Client: The target is a DJ-1/PfpI family protein from Streptomyces.

Target sequence: MAQRTVLLILFDGVQSLDVTGPLEVFAGAELQAPGSYGIRTASLDGAPVRTSSGLTLAPDTSLAAAPAPHTLLVPRRPGAPGARPPP

Starting nanobody, numbered sequentially: EVQLVESGGGLVQAGGFLRLSCELRGSTFSTYIMAWFRQAPGKEREFVAGMSGSTTYAEFVKGRFTISRDNAKSTVYLQMSSLKPEDTAIYFCARILYDDDSVDYNGELYWGRGTQVTVSS

Predicted complex (target, then binder):
Amino acid sequence: MAQRTVLLILFDGVQSLDVTGPLEVFAGAELQAPGSYGIRTASLDGAPVRTSSGLTLAPDTSLAAAPAPHTLLVPRRPGAPGARPPP
Amino acid sequence: EVQLVESGGGLVQAGGFLRLSCELRGSTFSTYIMAWFRQAPGKEREFVAGMSGSTTYAEFVKGRFTISRDNAKSTVYLQMSSLKPEDTAIYFCARILYDDDSVDYNGELYWGRGTQVTVSS
């Protein structure tokens, strides 16, 4: 019954699809099986970040305050070839 | 084995300066996100400075510290100046490694063992 935890890292210049894609995948999984996943976001200092497309995203926590997750997700860095959602 | 090795700490008088180093060993994976944190006795670990596409500094830094990197040496630095007794802490580096060529977003967070900085009055 233990929830599996996912931590998604946010940073200035992140592509918003690299954030929203994984969030939608885990939201869909949670809808099918409530209590199965906990996804949270973190920035290095806990402050909001600005996406490459101009959105401001407020993280749930800072990196230092985040409990160790089962899975750590890292969006592609700015300027990398096309971002893709996780499989 | 992947390791982060901090160095450059020590005892310094107030107003002095130090340069901390954090070298990544044992990996060919990319490290894009890196940061310095510190922990004083009896306090929680707190953010100092980070690189994640841009540089970010904690408010208490007030222009006194500069984060930088040398990719050829797989090393990140924290240049500290105008040091104050309240900067006394163990300084940790953190780096997130991932495979740039992978189609998944999985990364791994690594922390160094820390380097002591002591600033005397």

Consultant: All structures and outcomes here are computed predictions, untested by experiment.

Client: What do the binder mutations G53→Y and I96→N do?

Consultant: Predicted affinity decreases sharply. In the parent sequence, G53 only grazes target D12, while I96 in CDR3 rests against target I9, L72 and V74. The variant has no reliable placement. Polar asparagine probably suits that greasy patch poorly, though tyrosine's bulk could also matter.

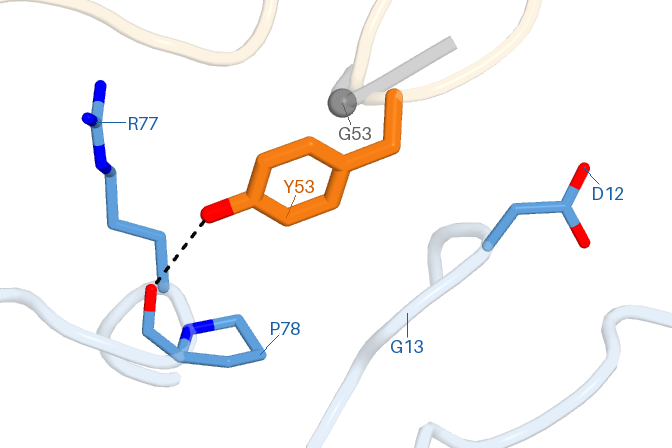
G53→Y near target D12, G13, R77 and P78, with the old side chain gray, the new orange and the target blue. Throughout, dashed lines are the polar contacts of just the one model drawn; the discussion ignores those that don't recur across predictions.

Client: And Y105→D with L109→M?

Consultant: Computed binding goes down steeply. Y105 hydrogen-bonds to target D18 and lies against P22 and L73, while L109 meets target L63. No dependable complex emerges; placing aspartate beside acidic D18 may be one cause.

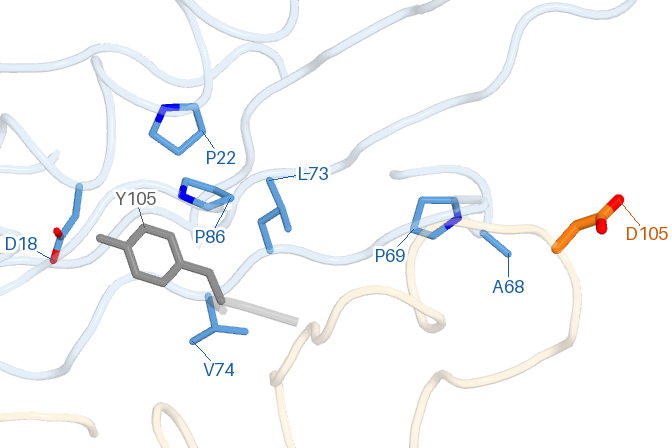
Y105→D, overlaid on the parent pose, near target D18, P22 and L73.

Client: What about M51→L, S54→A, Y98→D and G107→Y?

Consultant: This variant badly underperforms in silico, and its placement is uncertain. It removes the hydroxyl bonding to target D12, puts charge beside target V74, and adds bulk where the binder backbone pairs with target L72. Any of these could hurt.

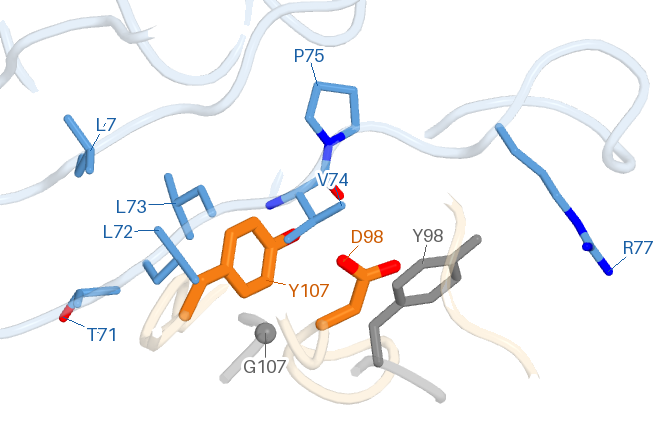
Y98→D and G107→Y, overlaid on the parent pose, near target L72 and V74.

Client: How do Y105→F and N106→D fare?

Consultant: They come out about level, so the parent sequence stays. F105 loses the hydrogen bond to target D18 and now leans on R76, but keeps its backbone bond to V74. Binder position 106 remains peripheral. The tyrosine hydroxyl appears dispensable.

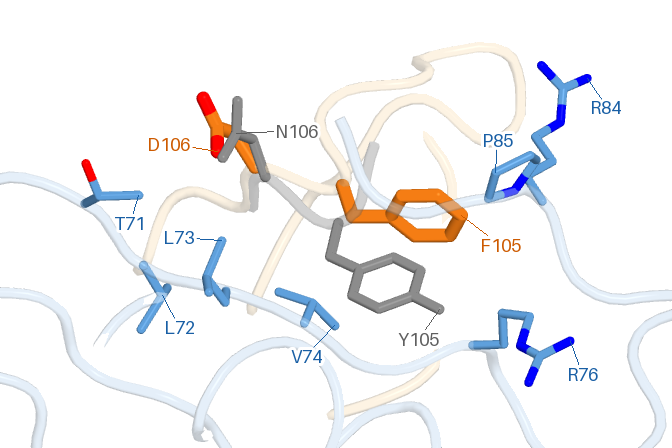
Y105→F and N106→D near target L73, V74 and R76.

Client: And Y32→L with G107→A?

Consultant: Predicted affinity decreases. Position 32 in CDR1 leaves target F11 and R77 for V74. The backbone bonds from binder 107 and 105 to target L72 and V74 also disappear. Either the missing ring or the disturbed pairing could be responsible.

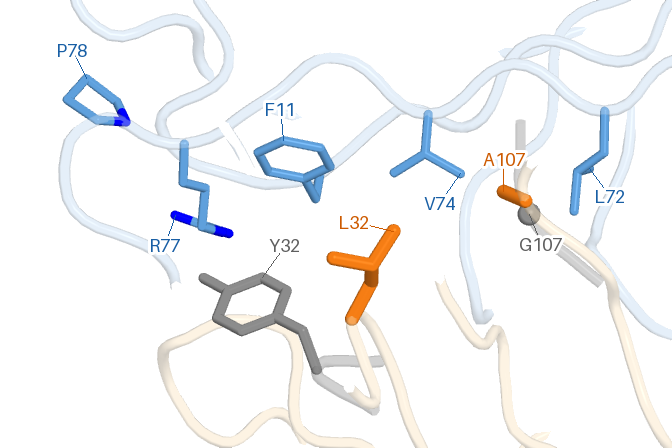
Y32→L and G107→A near target F11, L72, V74 and R77.

Client: What happens with S52→Y and S54→L in CDR2?

Consultant: The pair comes out behind in the prediction. Y52 keeps target F11 and reaches L44, but L54 cannot replace serine's hydrogen bond to target D12. Binder I33 also loses target F11, perhaps crowded out by the tyrosine.

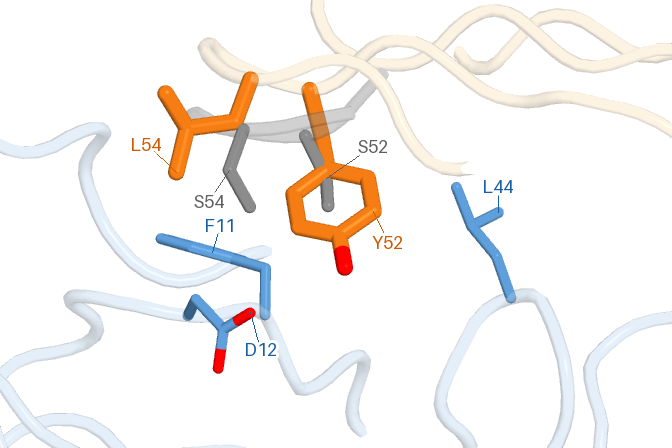
S52→Y and S54→L near target F11, D12 and L44.

Client: And I33→V with S54→G?

Consultant: Computed binding goes down. I33 spans target I9, F11 and L44, whereas the shorter valine reaches only L44. Glycine gives up the bond to target D12, so both trims plausibly contribute.

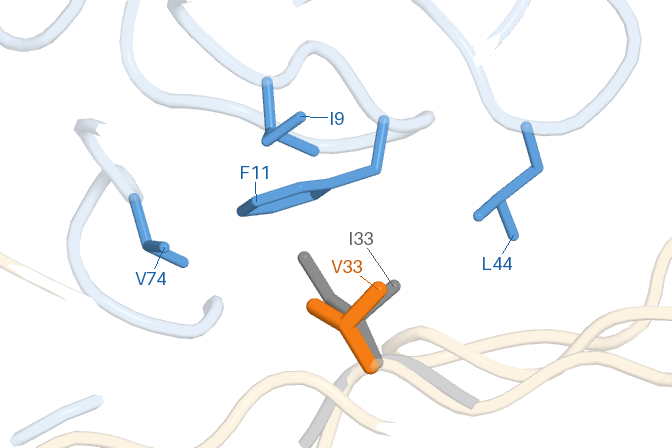
I33→V near target I9, F11 and L44.

Client: What about A35→I and I96→P?

Consultant: That variant is far inferior by the score and finds no convincing position. A35 sits against target L44, where isoleucine may not fit. Proline could distort CDR3 and sacrifice packing on target I9, L72 and V74.

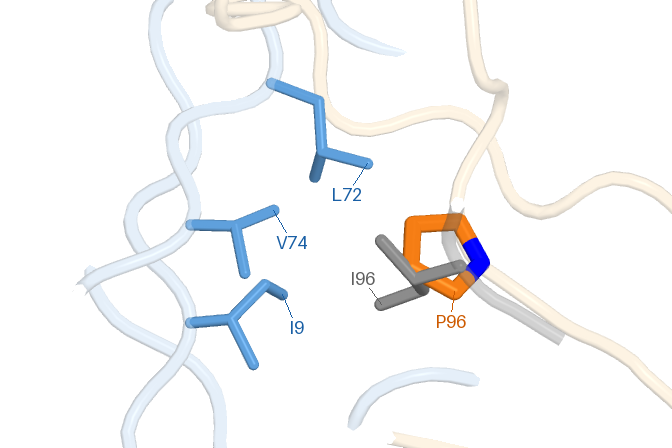
I96→P, overlaid on the parent pose, near target I9, L72 and V74.

Client: How about I96→L, Y98→F, S102→P and N106→P?

Consultant: Predicted affinity decreases greatly, leaving no trustworthy geometry. The mutations at 96 and 98 keep hydrophobic groups for target V74, but the prolines may bend CDR3, including where S102 bonds to target R76. Leucine's different shape could matter too.

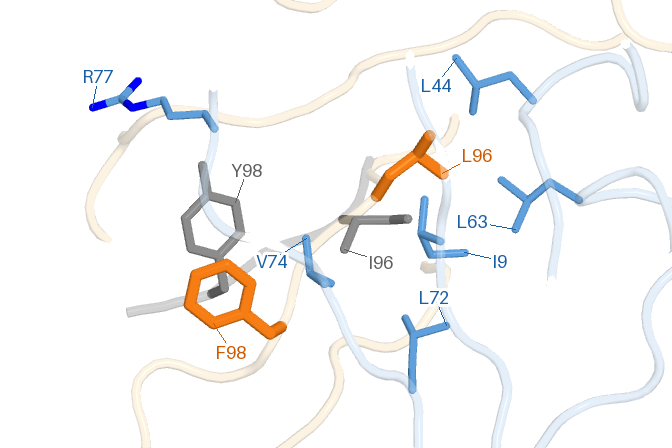
Y98→F and I96→L, overlaid on the parent pose, near target I9, L72 and V74.

Client: And Y32→W with S102→D?

Consultant: Predicted affinity increases, and this becomes the parent sequence. W32 retains target F11 and R77 and adds P78, while D102 loses serine's hydrogen bond to target R76. The broader ring plausibly helps, although neither mutation is tested alone.

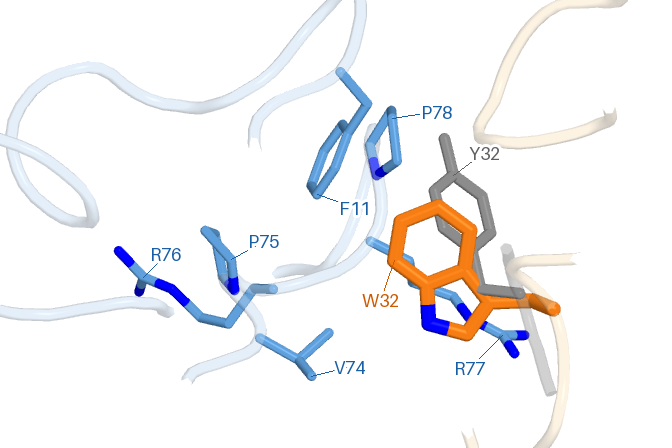
Y32→W near target F11, R77 and P78.

Client: What do I96→P and D104→I do?

Consultant: They fall far behind in the prediction, with no credible docking. I96 contacts target I9 and L72, whereas D104 only brushes target L73. Every variant replacing I96 fares poorly, suggesting it matters, though each carries other mutations.

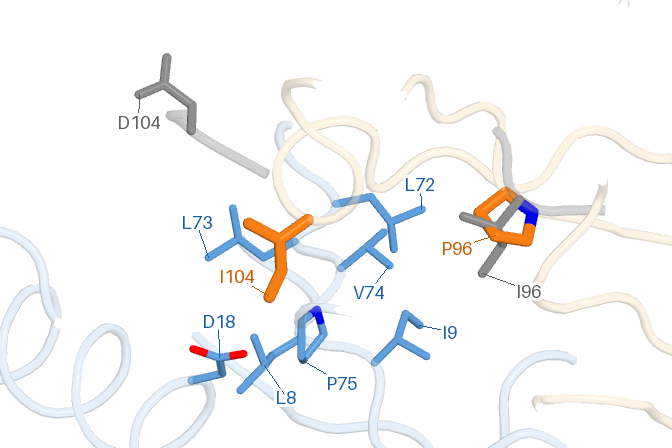
I96→P and D104→I, overlaid on the parent pose, near target I9, L72 and L73.

Client: And G50→N with M51→L?

Consultant: Computed binding drops steeply. Both original residues skim target L44. N50 now presses against it, while binder L51 and A35 lose touch with it. A polar group may be unwelcome there, but these small shifts hardly explain so large a drop.

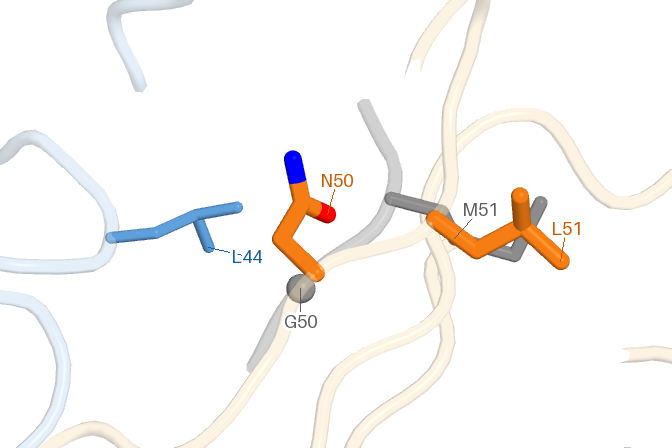
G50→N and M51→L near target L44.

Client: How do M34→S and T56→K fare?

Consultant: They outperform the parent sequence in silico, and both carry forward. T56 scarcely reaches target D45, but the longer, positive lysine forms a salt bridge with it. Position 34 grazes target L44 either way, making the charge pair the likelier contributor.

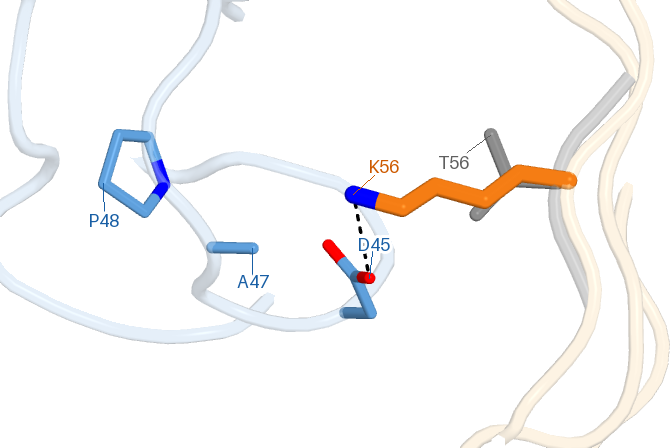
T56→K near target D45, A47 and P48.

Client: What about F29→L, S52→A, Y98→S and V103→M?

Consultant: Computed binding goes up, giving a new parent sequence. V103 has no lasting contact, whereas flexible methionine reaches target D18, L73, V74 and P75. The backbone bond to V74 passes from binder Y105 to D104. A52 and S98 still meet target F11 and V74 respectively, and position 29 stays off the interface. Methionine may drive the gain, but its effect is not isolated.

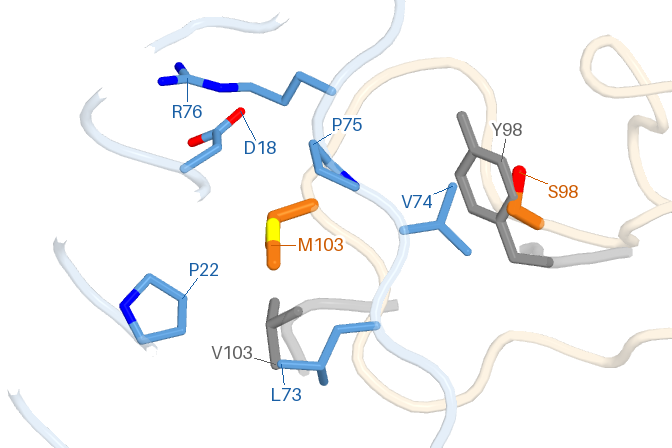
V103→M and Y98→S near target D18, L73, V74 and P75, with the old binder overlaid on the new pose.

Client: And S54→K with N106→R?

Consultant: Predicted affinity is essentially unchanged, so neither is kept. S54 now only grazes target D12, and lysine finds no stable partner. R106 gains target T71, and Y105 regains bonds to target D18 and V74, but binder M103 loses most of its packing. These changes may cancel.

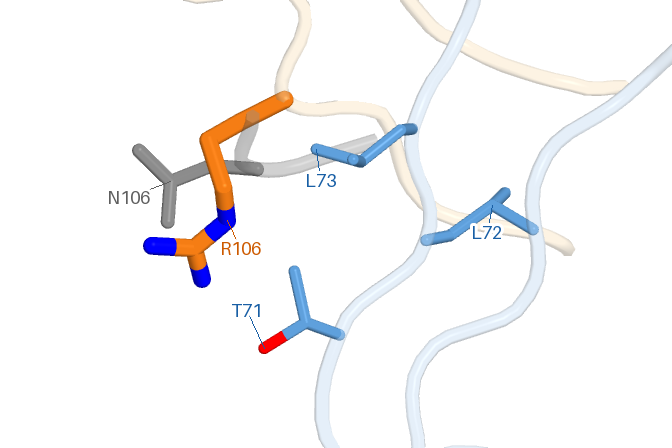
N106→R near target T71, L72 and L73.

Client: What do W32→E and I33→M do?

Consultant: The variant is inferior by the score. E32 forms salt bridges with target R76 and R77, and M33 extends from target F11 to I9 and L44. However, tryptophan's broad packing disappears, as does binder D100's bridge to R77. The new contacts apparently cannot repay those losses.

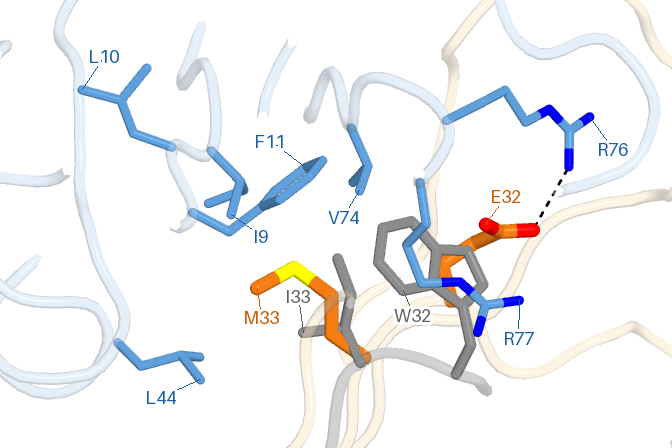
W32→E and I33→M near target F11, L44, R76 and R77.

Client: Which design is best overall?

Consultant: The one combining F29→L, Y32→W, M34→S, S52→A, T56→K, Y98→S, S102→D and V103→M. It comes out far ahead of the start in the prediction, with a confidently modelled interface.

Its sequence: EVQLVESGGGLVQAGGFLRLSCELRGSTLSTWISAWFRQAPGKEREFVAGMAGSTKYAEFVKGRFTISRDNAKSTVYLQMSSLKPEDTAIYFCARILSDDDDMDYNGELYWGRGTQVTVSS

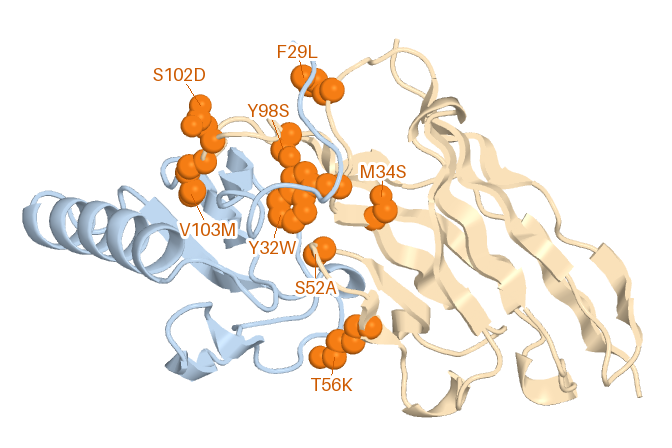
The final complex, with the target pale blue, the binder pale orange and mutated side chains as orange spheres.

Client: What does this target want from a binder?

Consultant: The predictions favor a large aromatic at binder 32 against target F11, R77 and P78, isoleucine at 33 beside target F11, and isoleucine at 96 against target I9 and L72. They also favor a positive side chain at 56 for target D45, an acidic one at 100 for target R77, and a long hydrophobic one at 103 along target L73 to P75. CDR3's backbone pairs with target L72 and V74, while framework aromatics F37, F47 and W111 cover target L44, L63 and A64.

Since mutations come in groups, the cautions are inferences: keep binder 35, 50, 52 and 107 small, and avoid prolines in CDR3, aspartate at 98 or 105, and trading the ring at 32 for charge.